How does a small protein grip a site where exposed backbone and aromatic side chains lie next to acidic loops? It has to replace the hydrogen bonds that water supplies, cover nonpolar surface and accommodate charge. The antirestriction protein ArdR, from the Pseudomonas syringae group, poses this problem for a 75-residue minibinder. Nothing here has been assayed: all structures and effects on binding are a model's predictions.

The target sequence is: MQQLIEALRSTAAKWRAGNLEYREGVVLIWQGAVYGWKDSLRDPSDENPGVYAVNETDHIFIAEGGDECNGAKCWVAAVLDNK

The starting binder is: MTLFNKMMKVLEELAKTPEEVEANKDRLVEEFKKIMKGSSMRMIFILRDEEGLFEVRATRYENGEVKVTYERLPQ

Modelled complex:
């Protein structure tokens, strides 16, 4: 779990470093690769269940519910940073 | 249908090569405007042709405009 979290955060940070105008919003990651960005965490049905979203403060969300045909039903916090 | 899959179906028709992306750029923008909704977003696709891999990026801005760019990838 911690290795996955660190990998997701690193992948998102690396992408943002190459895409400086995208400081806010969420980086969308599928199977370890960035495939998109949105200016806010929204529209879970746009994504396959199992997609991760990483926001600018390194909070991680996972798209849950639904199916690949209809997209996910909700975003769920995968890890919360209590700091 | 997910956003990615809707856009992939368009790319399968209009964007088989970087040359096709350039030739069909206006149609790609038109189709992606129908699919990409809401505030700003960017979608990134890795595609393959006979020469290798290329990337297509579709960006929707806050004003609703869509830009499509592409780049041949090494390897």
């Amino acid at each position: 779990m911690q290795q996955l979290i660190e990998a997701l955060r690193s992948t998102a940070a690396k992408w943002r470093a190459g895409n400086l105008e995208y400081r806010e919003g969420v980086v969308l990651i599928w199977q370890g690769a960035v495939y998109g960005w949105k200016d806010s965490l929204r529209d879970p049905s746009d994504e396959n269940p199992g997609v991760y979203a990483v926001n600018e403060t390194d909070h991680i969300f996972i798209a849950e519910g639904g199916d690949e045909c209809n997209g996910a039903k909700c975003w769920v916090a995968a890890v919360l940073d209590n700091k | 249908m997910t956003l990615f899959n809707k856009m992939m179906k368009v790319l399968e028709e209009l964007a088989k090569t970087p040359e096709e992306v350039e030739a069909n750029k206006d149609r790609l923008v038109e189709e992606f405007k129908k699919i990409m909704k809401g505030s700003s977003m960017r979608m990134i696709f890795i595609l393959r042709d006979e020469e290798g891999l290329f990337e297509v990026r579709a960006t929707r801005y806050e004003n609703g405009e869509v830009k499509v760019t592409y780049e041949r990838l090494p390897q």

The binder's first strand pairs with a target strand, with binder Arg42 and Ile44 making backbone hydrogen bonds to target Trp37 and Tyr35. The binder's N-terminus meets target Asp46, Glu47, Asn48 and Cys69. All mutations are in the binder, and each variant is compared with the reference, the best design so far.

What does p.Leu3Thr do in the first helix? Predicted binding is weaker. Leu3 rests against target Asp46 and shares a backbone hydrogen bond with it, whereas the threonine variant cannot be placed reliably. A shorter, polar, beta-branched side chain may suit this spot poorly.

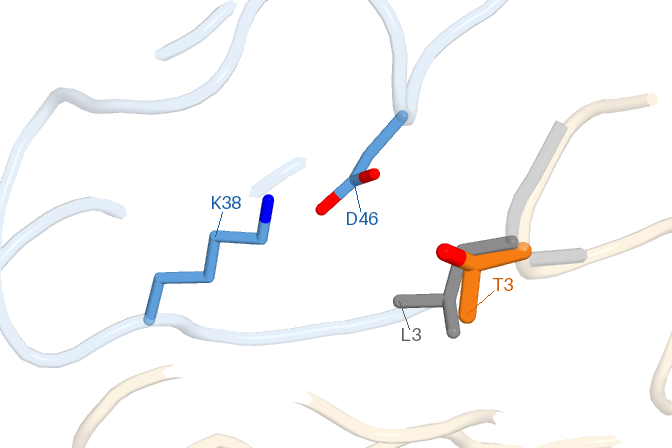
Position 3 in p.Leu3Thr, with the old side chain gray, the new one orange, and target Lys38 and Asp46 blue. Dashes in these pictures mark polar contacts in a single prediction; only those that persist from model to model count as bonds in the text.

How does p.Glu12Asp, farther along that helix, fare? Predicted binding is essentially unchanged, and the reference stays. Neither acid makes a lasting target contact, which may be why shortening the side chain matters little.

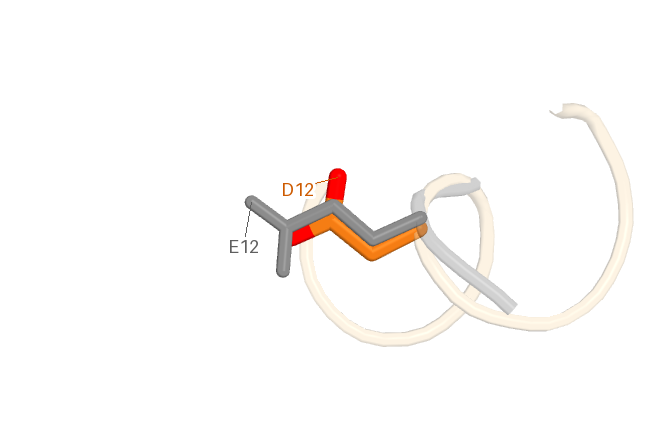
The p.Glu12Asp site, with no target residue near enough to draw.

What follows from p.Phe4Tyr, early in the first helix? It is expected to enhance affinity, and this variant becomes the reference. Both rings only graze target Tyr35 and Asp46, so the contacts do not explain the gain. The added hydroxyl might suit a partly exposed position.

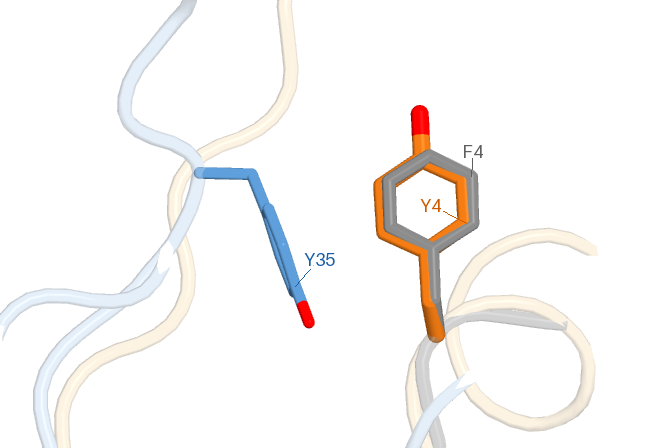
The p.Phe4Tyr mutation beside target Tyr35.

Does p.Leu3Met help or hurt? It is computed to be unfavorable. Methionine keeps the backbone hydrogen bond and packing with target Asp46, and binder Tyr4 even settles against target Tyr35. No lost contact accounts for the result, though the more flexible methionine may cost more to hold in place.

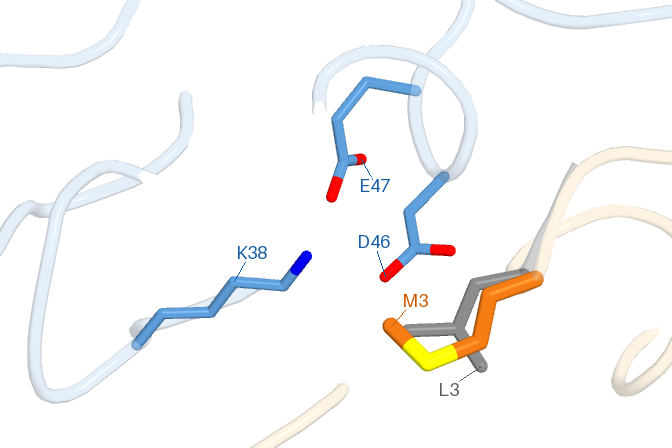
The p.Leu3Met mutation among target Lys38, Asp46 and Glu47.

What about an amide there, p.Leu3Asn? This is expected to reduce affinity. Asparagine retains leucine's contacts and adds a hydrogen bond to target Asp46, while binder Arg57 gains one to target Asn19. Polar groups must shed water to form such bonds, and these may not repay the loss of leucine's hydrophobic bulk.

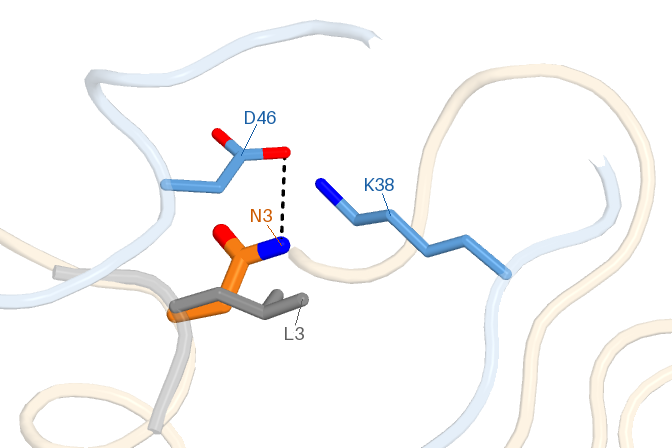
The p.Leu3Asn mutation with target Lys38 and Asp46.

How does the same position respond to a ring, p.Leu3Tyr? Predicted binding is much weaker. Leucine's fit against target Asp46 gives way to a complex with no dependable arrangement. The ring may be too bulky, although there are no trustworthy contacts to confirm this.

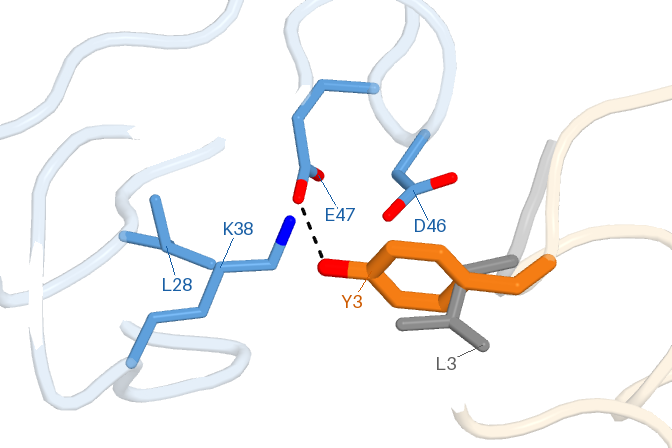
The p.Leu3Tyr mutation amid target Leu28, Lys38, Asp46 and Glu47.

What happens with p.Ser40Leu, in the loop before the first strand? The mutation is computed to be unfavorable. Leucine preserves the backbone-mediated bonds to target Asp39 and lies against target Tyr22, Trp37 and Asp39, but serine's side-chain hydrogen bond to Asp39 disappears. Purely nonpolar contact seems a poor exchange here.

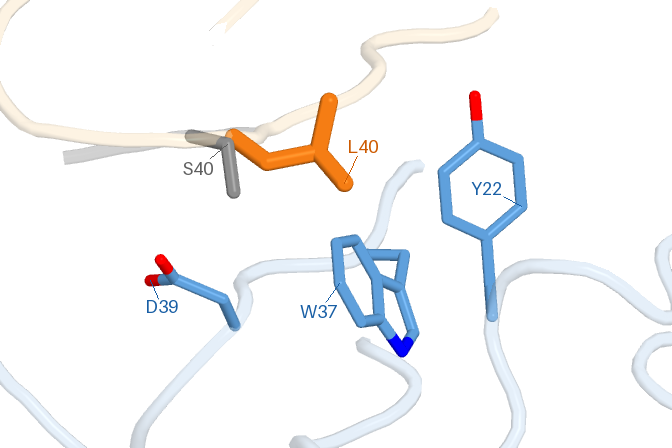
The p.Ser40Leu mutation near target Tyr22, Trp37 and Asp39.

What is the effect of p.Leu53Glu, in the second strand? Predicted binding is stronger, and Glu53 joins Tyr4 in the reference. Neither leucine nor glutamate consistently touches the target, so direct contacts offer no explanation. An effect on the binder's own surface or overall charge is possible.

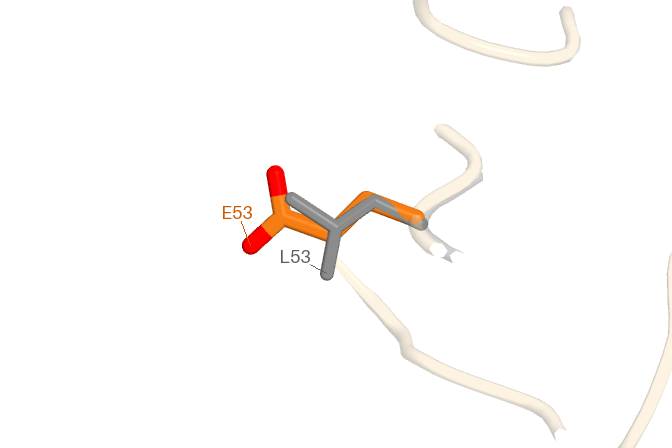
The p.Leu53Glu site, with no target residue within drawing distance.

How does p.Met41Pro, in the first strand, turn out? It is expected to reduce affinity sharply. Met41 lies against target Lys38, but the proline variant finds no convincing binding position. Proline lacks an amide hydrogen and restricts the backbone, so it plausibly distorts the pairing strand.

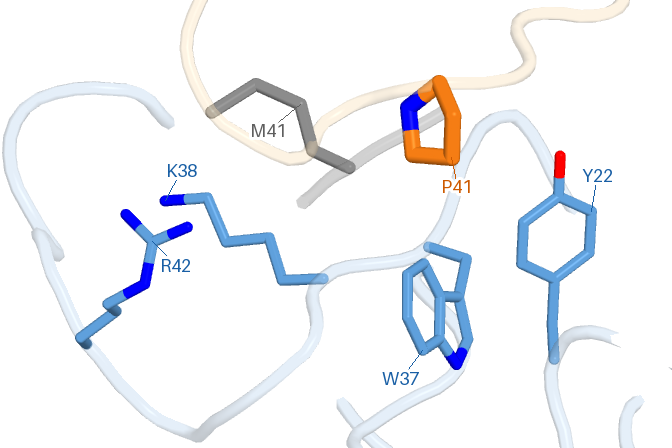
The p.Met41Pro mutation with target Tyr22, Trp37, Lys38 and Arg42.

What comes of combining p.Thr2Ser, p.Asn5His and p.Ser40Asp? The set is computed to be strongly unfavorable. In the N-terminal loop, Ser2 trades threonine's packing against target Asp46, Glu47 and Asn48 for a hydrogen bond to Asn48. Helical position 5 shifts its faint contact from target Glu68 to Asn48. Asp40 meets target Trp37 and gains a backbone-mediated bond to target Arg42, but puts negative charge beside target Asp39. Repulsion and lost packing may outweigh the gains, which include bonds from binder Arg42 and Arg57 to target Asn19, but no single mutation can be blamed.

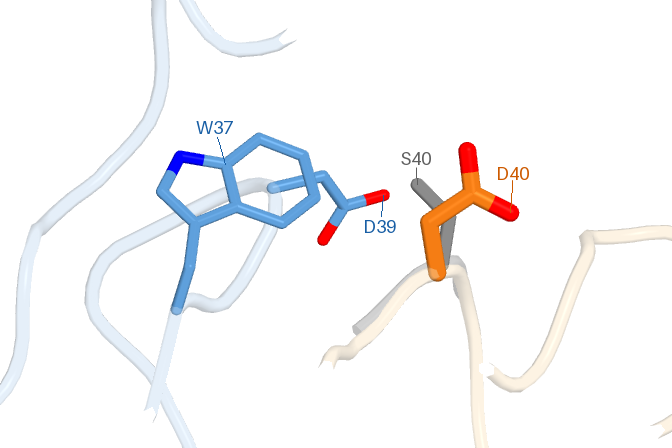
The p.Ser40Asp mutation beside target Trp37 and Asp39.

Does p.Ile46Thr, later in the first strand, change anything? It is computed to be about neutral and is not kept. Neither residue holds a target contact, suggesting that this position lies beyond the binding segment.

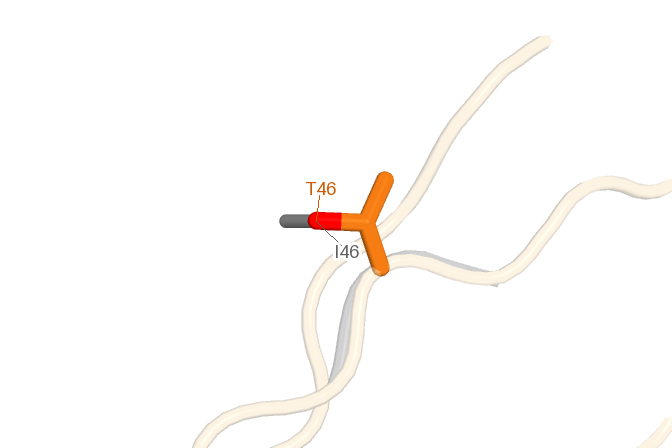
The p.Ile46Thr site, with no target residue close enough to show.

How does p.Leu3Phe compare with the reference? Predicted binding is far weaker. Phenylalanine still leans on target Asp46, but the backbone hydrogen bond is gone. The ring may displace the backbone, which suggests that shape matters here as well as hydrophobicity.

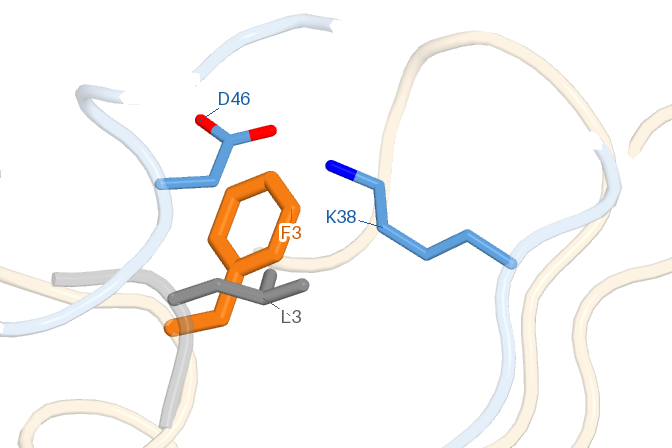
The p.Leu3Phe mutation next to target Lys38 and Asp46.

What do p.Glu12Asp, p.Ser40Glu and p.Phe45Leu do together? They are expected to enhance affinity, and all three enter the reference. Glu40 gives up serine's side-chain bond but keeps the backbone-mediated bonds to target Asp39, adds one to target Arg42, and nestles against target Trp37 and Asp39. Binder Tyr4 now rests on target Tyr35. Position 12 and strand position 45 have no persistent target contact before or after. Glutamate's reach may keep its charge clear of Asp39, but its contribution is not isolated.

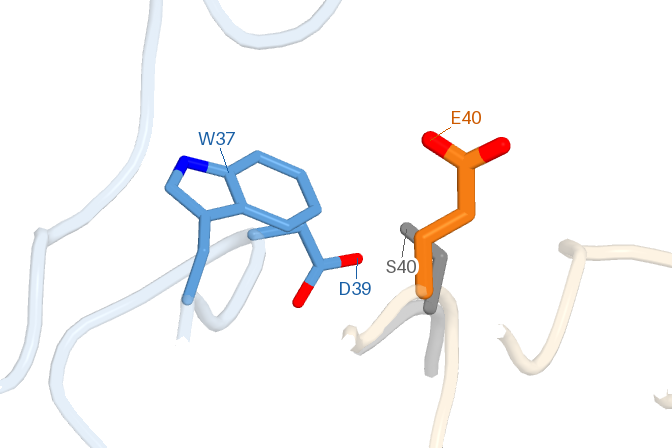
The p.Ser40Glu mutation beside target Trp37 and Asp39.

What does a larger ring bring in p.Tyr4Trp? It is computed to be highly unfavorable. Where tyrosine sits against target Tyr35, tryptophan only skims Tyr35 and Asp46. The indole probably cannot settle into the same space.

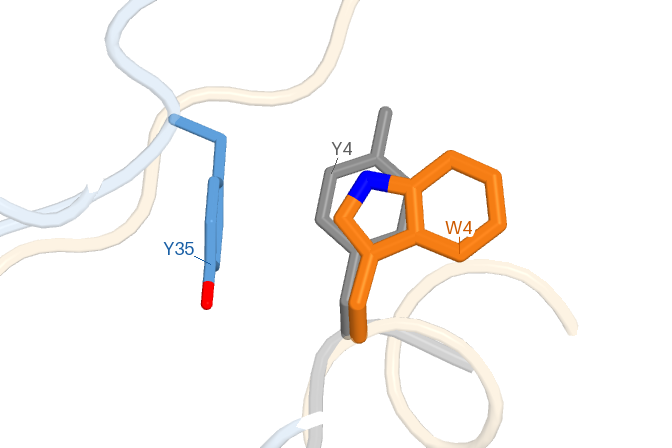
The p.Tyr4Trp mutation with target Tyr35.

How does a variant carrying p.Tyr4Lys, p.Ser39His and p.Arg42Tyr fare? Its predicted binding is weaker. Lys4 loses the packing on target Tyr35 and just brushes Asp46. In the loop, His39 is as marginal to target Asp39 and Arg42 as serine is. Binder Tyr42 keeps arginine's backbone bond to target Trp37 and contact with Tyr22, and adds packing on Trp15 and Trp37, but binder Ile44 loses Trp15. The new ring may simply take its neighbor's place, though the three effects cannot be separated.

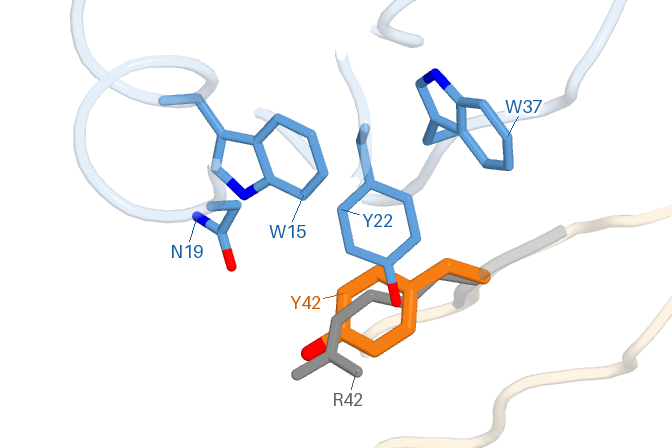
The p.Arg42Tyr mutation among target Trp15, Asn19, Tyr22 and Trp37.

What results from p.Met1Trp, p.Glu40Asp and p.Ile44Val? Together they are expected to reduce affinity greatly. Trp1 preserves the terminal backbone bond to target Cys69. Asp40 loses contact with target Trp37 and Arg42 and brings its charge near target Asp39. Val44 still pairs with target Tyr35 but no longer reaches Trp15, and binder Tyr4 slips off Tyr35. Both shortened side chains are plausible causes, but neither is tested alone.

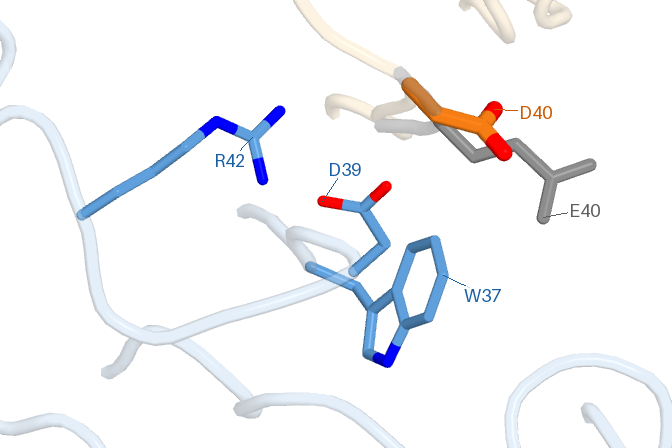
The p.Glu40Asp mutation with target Trp37, Asp39 and Arg42.

What about the loop mutations p.Gly38Glu and p.Ser39Tyr, with p.Thr59Asp in the second strand? Predicted binding is much weaker. Glu38 loses glycine's slight contact with target Arg42, and Tyr39 lies against target Asp46 instead of grazing Asp39 and Arg42. Asp59 turns a faint contact with target Tyr22 into a hydrogen bond. Binder Thr2 also bonds to target Asn48, and binder Tyr4 meets target Trp30. These gains leave the outcome unexplained, although replacing glycine could strain the loop.

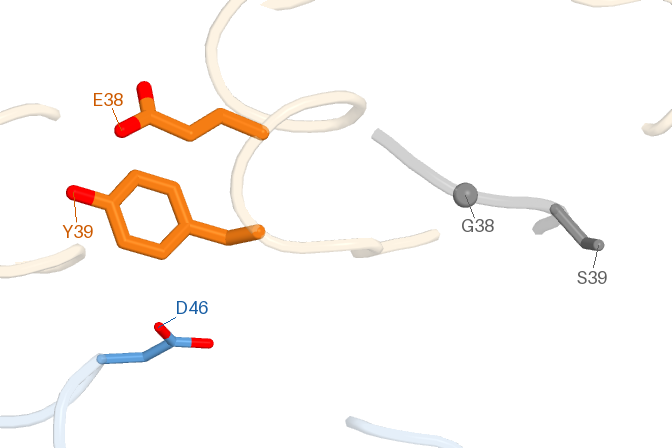
The p.Ser39Tyr and p.Gly38Glu mutations with target Asp46, the old binder overlaid on the new pose.

How does an aliphatic side chain do in p.Tyr4Leu? It is computed to be very unfavorable. Leucine loses the packing on target Tyr35 and scarcely reaches Asp46. Binder Glu40 also loses its bond to target Arg42, while binder Arg42 gains one to target Asn19. A ring of tyrosine's size appears to fit better.

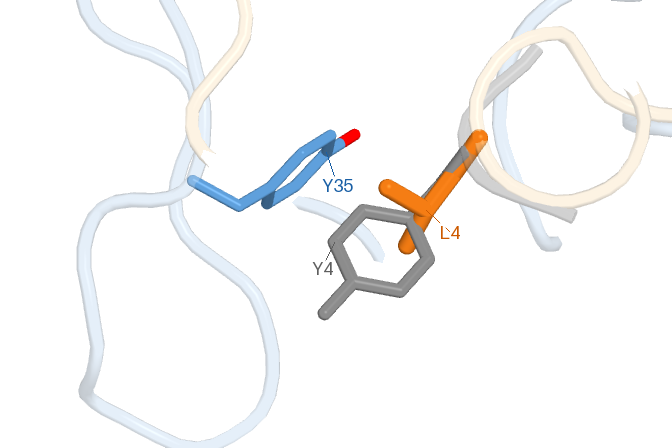
The p.Tyr4Leu mutation near target Tyr35.

The best design overall carries p.Phe4Tyr, p.Glu12Asp, p.Ser40Glu, p.Phe45Leu and p.Leu53Glu. Its predicted binding is far stronger than that of the starting binder, and its interface is modelled with confidence.

Its sequence is: MTLYNKMMKVLDELAKTPEEVEANKDRLVEEFKKIMKGSEMRMILILRDEEGEFEVRATRYENGEVKVTYERLPQ

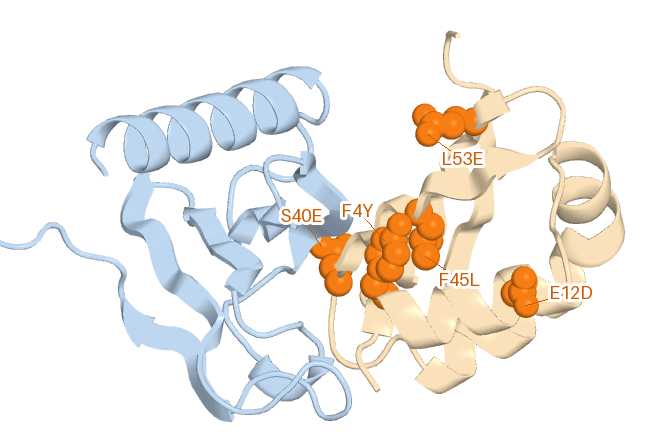
The whole final complex, with the target pale blue, the binder pale orange, and side chains that differ from the start as orange spheres.

The predictions favor a binder that holds ArdR in two regions. One is the paired strand, where binder Met41 covers target Lys38, binder Arg42 meets target Tyr22 and Trp37, and binder Met43 and Ile44 offer nonpolar side chains to target Tyr35, with Ile44 long enough to reach Trp15. In the preceding loop, binder Lys37 and Glu40 make backbone-mediated bonds to target Arg42, although glutamate is favored only as part of a combination. The other region is the N-terminus, where binder Met1 bonds through its backbone to target Cys69 and binder Thr2 lies across target Asp46 to Asn48. Here the predictions prefer leucine at position 3, against target Asp46, and tyrosine at position 4, against target Tyr35, over every alternative tried.

They disfavor rings at position 3, tryptophan or leucine at position 4, leucine at position 40 and proline at position 41. Aspartate at position 40, close to target Asp39, also looks best avoided, though that evidence comes only from combined mutations.